# Nanobody mutations at the interface with a Bradyrhizobium Hpt domain-containing protein

The target was an Hpt domain-containing protein from Bradyrhizobium, or possibly one domain of it: MKDVETFDKDVLRQLISELGPEDTAEVLRAFLDDTNRKIAVLDTACPDPVLVRQEAHSIKSSAGTFGFLTLSMLASEVEQYALCMSPEQLKKATLSLRKIIEETVDFARSVLLAANMEIE

The starting nanobody, numbered sequentially like the target, was: QVQLQESGGGVVGPGGSLRLACAFSGRTSSNLDMAWFRQTPGEERDFVAAILSRLDVTSYGDFVEGRFTITRDNAKNTVNLQMNFLKPEDTADYYCAATLYVKDRNDYDYWGQGTQVTVSS

Here is the predicted structure of the unmutated complex.
Amino acid sequence: MKDVETFDKDVLRQLISELGPEDTAEVLRAFLDDTNRKIAVLDTACPDPVLVRQEAHSIKSSAGTFGFLTLSMLASEVEQYALCMSPEQLKKATLSLRKIIEETVDFARSVLLAANMEIE
Amino acid sequence: QVQLQESGGGVVGPGGSLRLACAFSGRTSSNLDMAWFRQTPGEERDFVAAILSRLDVTSYGDFVEGRFTITRDNAKNTVNLQMNFLKPEDTADYYCAATLYVKDRNDYDYWGQGTQVTVSS
Repeated sequence: MKDVETFDKDVLRQLISELGPEDTAEVLRAFLDDTNRKIAVLDTACPDPVLVRQEAHSIKSSAGTFGFLTLSMLASEVEQYALCMSPEQLKKATLSLRKIIEETVDFARSVLLAANMEIE
Repeated sequence: QVQLQESGGGVVGPGGSLRLACAFSGRTSSNLDMAWFRQTPGEERDFVAAILSRLDVTSYGDFVEGRFTITRDNAKNTVNLQMNFLKPEDTADYYCAATLYVKDRNDYDYWGQGTQVTVSS
């Protein structure tokens, strides 16, 4: 899972130090649920480029909060180019974003949450 | 470390065609966003084209006007720039550039040495 490997432990460790592992896990779960809902809304035959840009901006910021660099950086590229994409390119971009979200969710649940937010 | 080597430059008459190639290698070469830039003496570097590897999106500078096409060949680890309907004002040094993620259209981490394109009588 090459994209999941670009996870910034220092960012997440700082968040855990500020909130504690239980509260961080709660906000992480909320982020995962919200992010899945956003991409499901965007996964249509004809995505609206303005809506895609707005949701990509939100995902960029929230993914960055947890140190999910691959997701944050891809969302940043989608945000930057959404308004100049053709409908076909925009659909492809939302599918690419969905794939990385699924990988991030799997990593977060199987590694971070399963380990009770214990990271080295 | 990413290493970039341009080739395919040369001299061509107006209206002619050239195909530039950029060979790339390195630890993260398969995931790079790639671009072409050009520079004439005494001028600032101009953005020509980019190809975003993860999104498979291409973008072109306004002056291209549909004449150039950027493509990526992952089997050969090359990015190509097909240049058609060349004009004298396309005369420049052409540079290949790469970065892991594009944050700014003009801000790339790795650069080649350049290849000269001359469009003349």

All structures and binding effects described here came from computation, not from measurement.

## CDR3 and CDR2 along the target helix

The starting nanobody served as the first incumbent, or best design so far, and its CDR3 mutation V102->P gave a predicted loss. The V102 backbone had hydrogen-bonded to target E77, whereas the mutant could not be placed reliably. Proline lacks an amide hydrogen and restricts the backbone, either of which may have disrupted that bond.

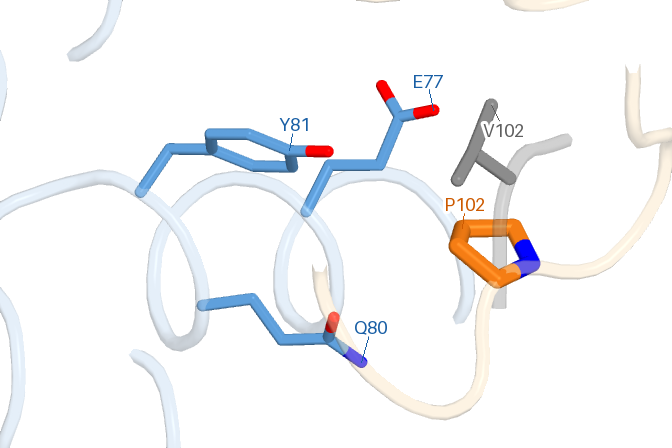
V102->P beside target E77, Q80 and Y81, with the old side chain in gray, the new one in orange and target residues in blue. Only one of the repeated predictions is pictured each time, with dashes for its possible hydrogen bonds; only those that persist from model to model count as bonds in the text.

Predicted binding was weaker with R54->P in CDR2. The arginine had formed a salt bridge with target E77 and a backbone hydrogen bond to target S96. No dependable pose emerged for the proline mutant, so the loss of these interactions was only a plausible cause.

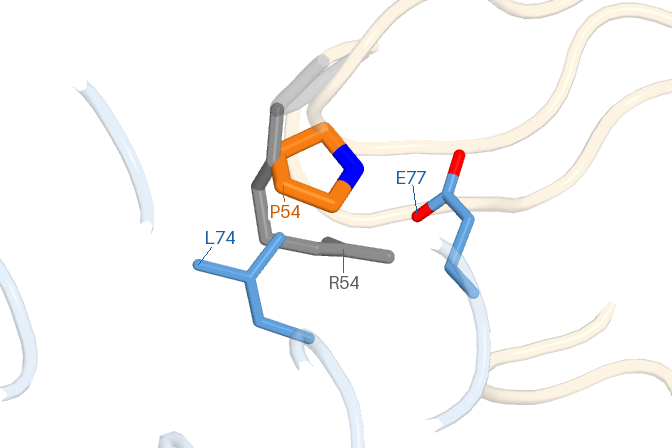
R54->P with target L74 and E77.

L100->W in CDR3 left predicted affinity about the same, and the incumbent stayed. The leucine had made no consistent contact with the target, and the mutant's placement was too uncertain to show whether the larger ring found one.

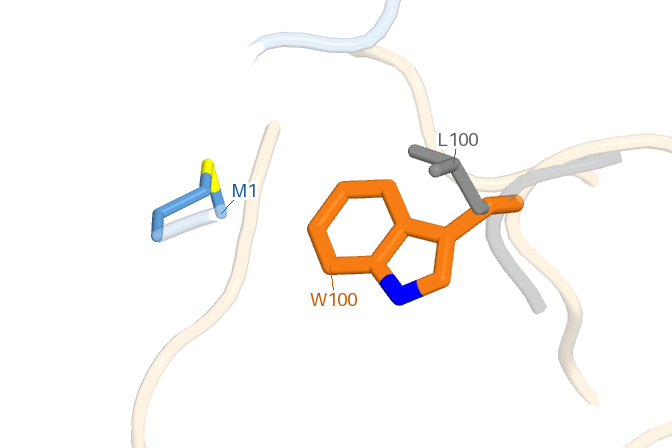
L100->W with target M1.

The neighboring mutation Y101->F was roughly neutral for predicted binding and was not kept. Tyrosine had rested against target M73, while phenylalanine also reached T70 and L74. The hydroxyl thus appeared dispensable, although the wider contact brought no evident benefit.

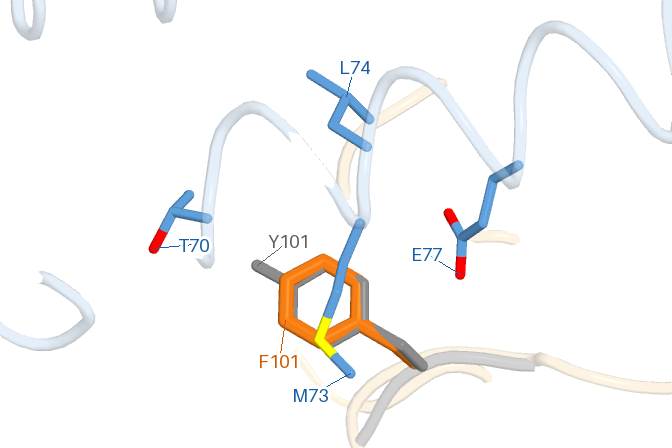
Y101->F with target T70, M73, L74 and E77.

Predicted affinity decreased with L52->M in CDR2. Leucine had lain against the ring of target Y81, but the methionine mutant had no well-defined pose. Since both side chains are hydrophobic, shape or flexibility may have made the difference.

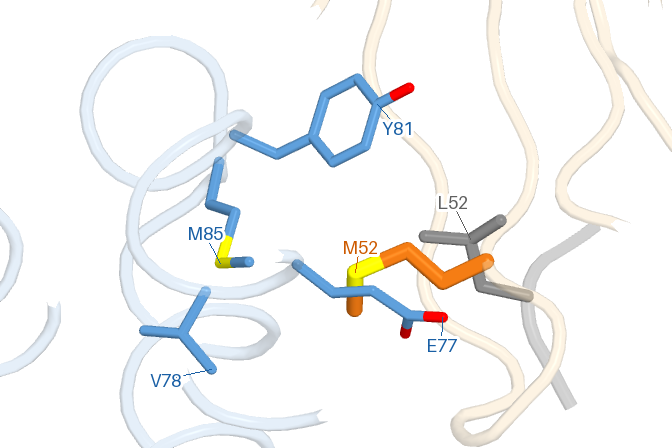
L52->M with target E77, V78, Y81 and M85.

R105->M in CDR3 produced a large predicted gain, and this mutant became the incumbent. Arginine had made no lasting target contact, whereas methionine packed against target Q80 and Y81 and formed a backbone hydrogen bond to Q80. Elsewhere in the binder, framework residue F47 gained contact with target Y81 and C84, and A50 with Y81, while L55 lost contact with target A93. Replacing a charged side chain with a nonpolar one probably let a hydrophobic cluster close around the target tyrosine.

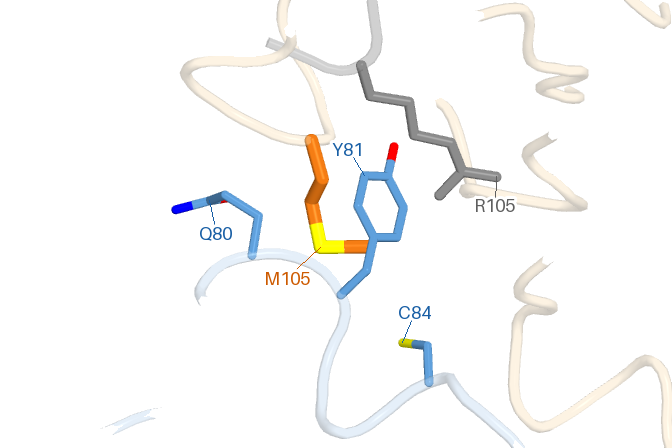
R105->M with target Q80, Y81 and C84.

## CDR2 against the target helices and loop

In this background, R54->L weakened predicted binding. The incumbent's arginine now lay against target L74; leucine touched M73, L74 and E77 and made a backbone hydrogen bond to E77. The pose shifted, bringing binder D33, L52 and S53 into new interactions with target E77. However, binder F47 lost target Y81 and C84, and binder L55 lost its backbone hydrogen bond to target S96. These losses may have outweighed the added contacts.

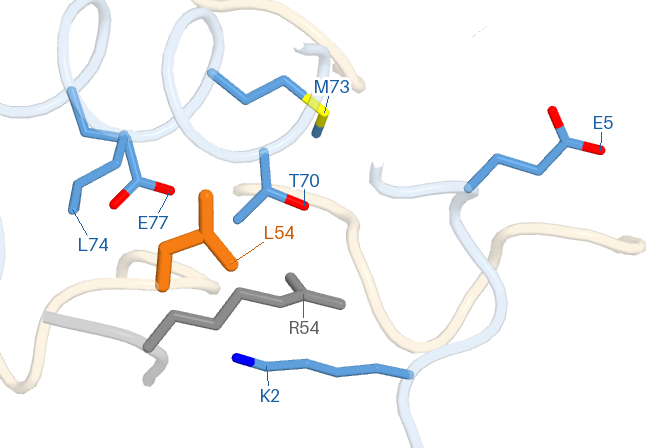
R54->L with target residues including M73, L74 and E77.

Predicted affinity increased with T58->N, which was carried forward alongside M105. Threonine and asparagine both made a backbone hydrogen bond to target Q89, so the contacts did not explain the gain.

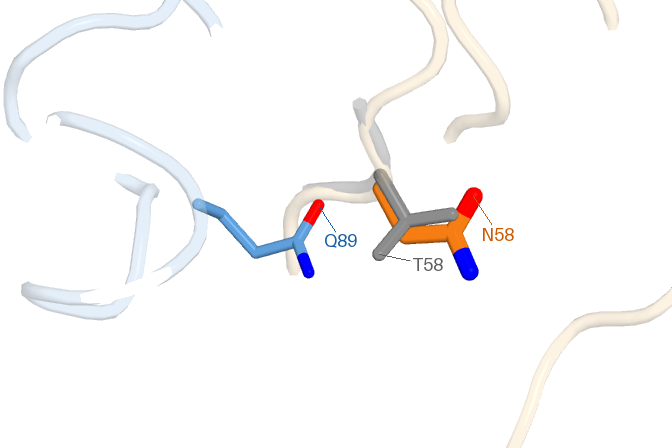
T58->N with target Q89.

At the same position, N58->S brought a predicted loss. The backbone hydrogen bond to target Q89 again persisted. Asparagine's advantage over both hydroxyl-bearing residues might have reflected its backbone preferences, but the contacts offered no evidence for this.

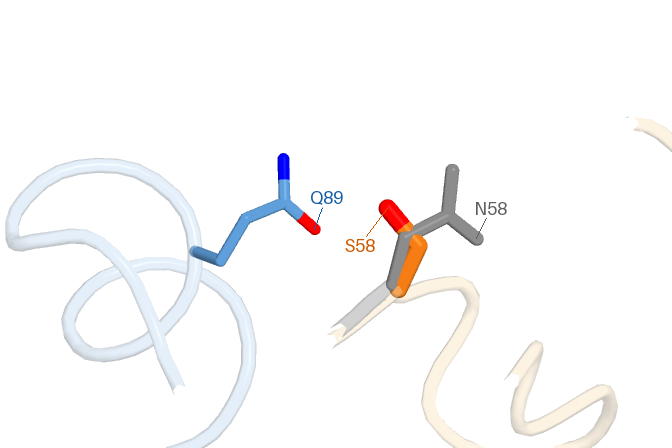
N58->S with target Q89.

A50->G made little difference to predicted binding, and alanine was retained. Without the methyl group, packing against target Y81 dwindled to a graze. Binder L52, S59 and Y101 picked up contacts with target E77, M85 and L74, respectively, while binder F47 lost target C84 and binder L55 lost target E77 and V78. The changes may have roughly canceled.

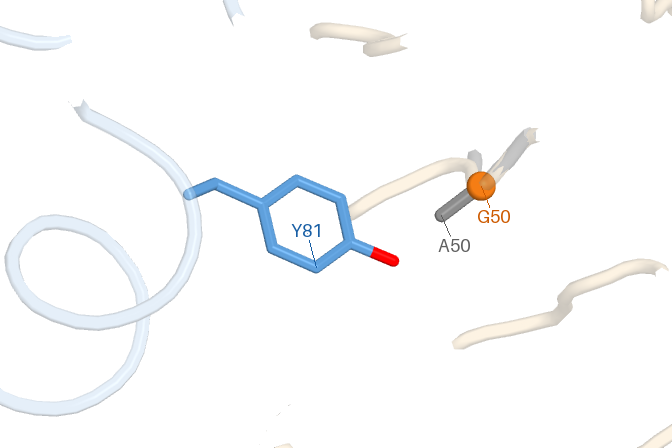
A50->G with target Y81.

With S59->N, predicted binding was much weaker. Serine had fitted against target Y81 and C84, but asparagine touched only Y81. Target C84 also lost its contact with binder F47 and its main-chain hydrogen bond with binder Y60. The larger side chain probably kept this target loop from settling against the framework.

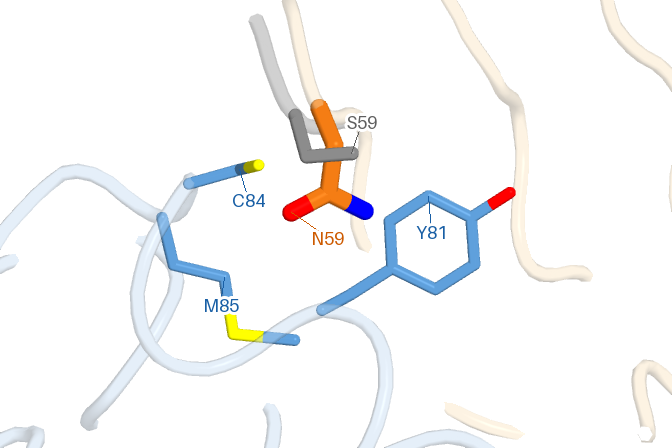
S59->N with target Y81, C84 and M85.

## CDR1 and CDR2 around target E77 and Y81

L52->I lowered predicted affinity. Isoleucine preserved leucine's contact with target Y81 and added one with E77, so no missing contact accounted for the result. Branching closer to the backbone may have suited the site less well.

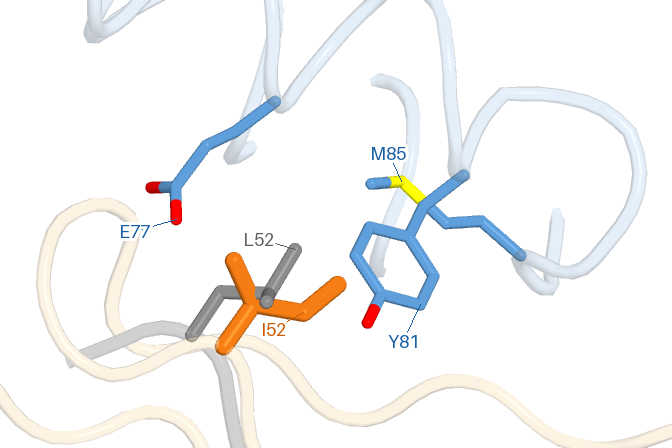
L52->I with target E77, Y81 and M85.

A large predicted loss followed D33->H in CDR1. The aspartate had sat near target E77, an apparently unfavorable pairing of negative charges. Histidine removed that pairing, yet the mutant yielded no reliable pose, leaving the structural cause unresolved.

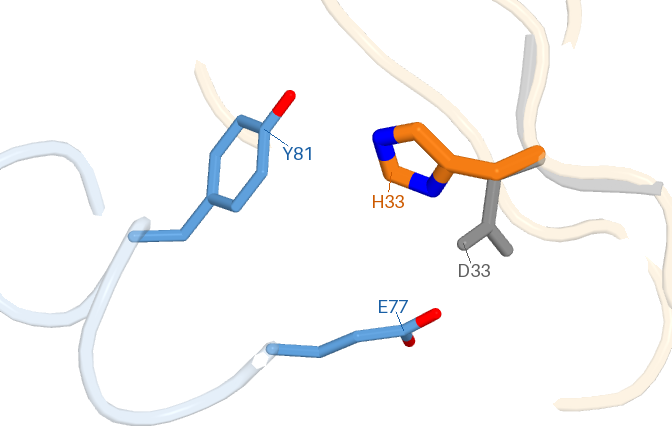
D33->H, superimposed on the incumbent's pose, with target E77 and Y81.

Predicted affinity fell sharply with R54->W. Where arginine had touched target L74, tryptophan spread across K2, T70, M73, L74 and E77. Binder Y101 gained contact with target S76, and binder L55 exchanged its backbone hydrogen bond to target S96 for one to E77. Binder V102 lost its own backbone bond to E77. The bulky ring seemed to add surface contact at the expense of existing hydrogen bonds.

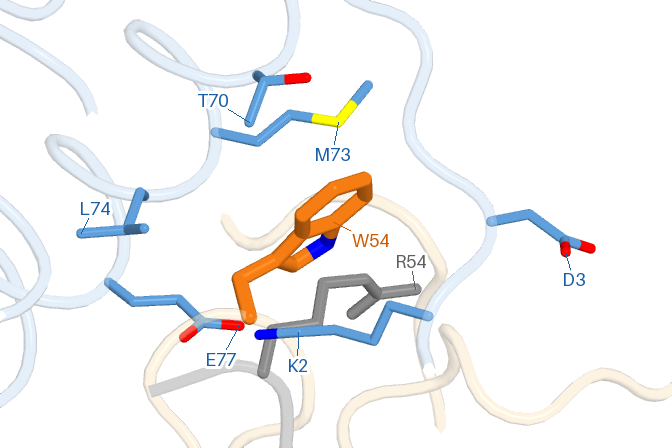
R54->W with target residues including K2, T70, M73, L74 and E77.

D33->K made predicted binding far weaker. Lysine replaced the like-charge pairing with packing and a salt bridge to target E77, but the backbone hydrogen bond from binder V102 to E77 disappeared. Lysine may have competed for the glutamate. Because histidine also fared badly, the broader inference was that aspartate helped maintain the arrangement of the binder's loops.

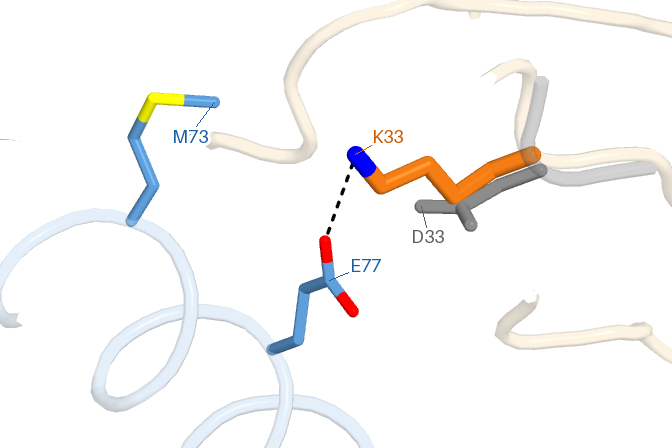
D33->K with target M73 and E77.

L52->Y caused a large decrease in predicted affinity. Leucine had packed against target Y81, whereas the tyrosine mutant could not be positioned with confidence. Together with the methionine and isoleucine results, this suggested a site selective for leucine's size and shape.

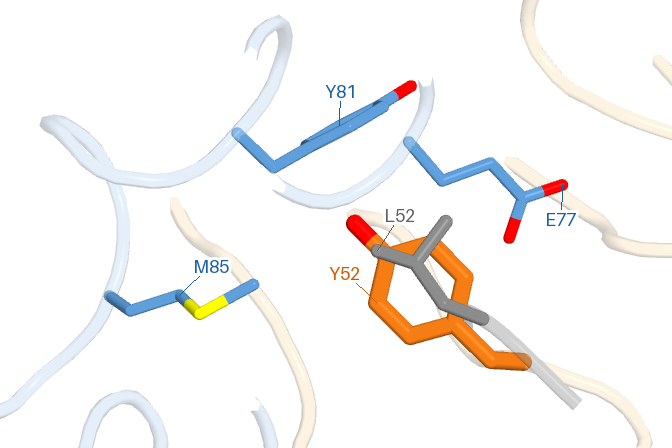
L52->Y, superimposed on the incumbent's pose, with target E77, Y81 and M85.

## The whole interface

The best design carried R105->M and T58->N. Its predicted binding was far stronger than that of the starting nanobody, and its interface was modeled with moderate confidence.

Its sequence was: QVQLQESGGGVVGPGGSLRLACAFSGRTSSNLDMAWFRQTPGEERDFVAAILSRLDVNSYGDFVEGRFTITRDNAKNTVNLQMNFLKPEDTADYYCAATLYVKDMNDYDYWGQGTQVTVSS

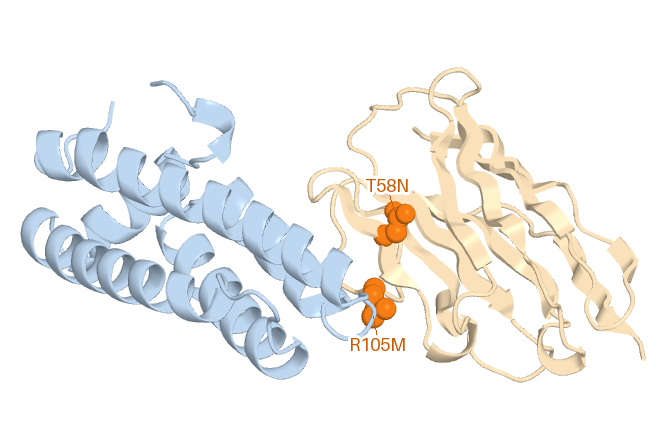
The final complex, with the target in pale blue, the binder in pale orange and the side chains introduced by T58->N and R105->M as orange spheres.

The predictions favored a binder that surrounded target Y81 with largely nonpolar side chains: F47, A50, L52, V102 and M105, supplemented by a hydrogen bond from Y108. Methionine in place of arginine at binder position 105 gave the largest predicted gain, and leucine was preferred at 52. Toward target C84 and Q89, the preferred binder residues were a small serine at 59, next to the main-chain bond made by Y60, and asparagine at 58. Binder L55 and V57 supplied further packing, and D56 formed a salt bridge with target K92, although these positions were not varied.

Near target E77, the predictions favored keeping binder D33, R54 and V102, while position 101 accepted either tyrosine or phenylalanine. They disfavored proline at 54 or 102, leucine or tryptophan at 54, the larger asparagine at 59, and histidine or lysine at 33. Extra packing or a new salt bridge gave no predicted benefit when it came with the loss of the binder's existing backbone hydrogen bonds to target E77 or S96.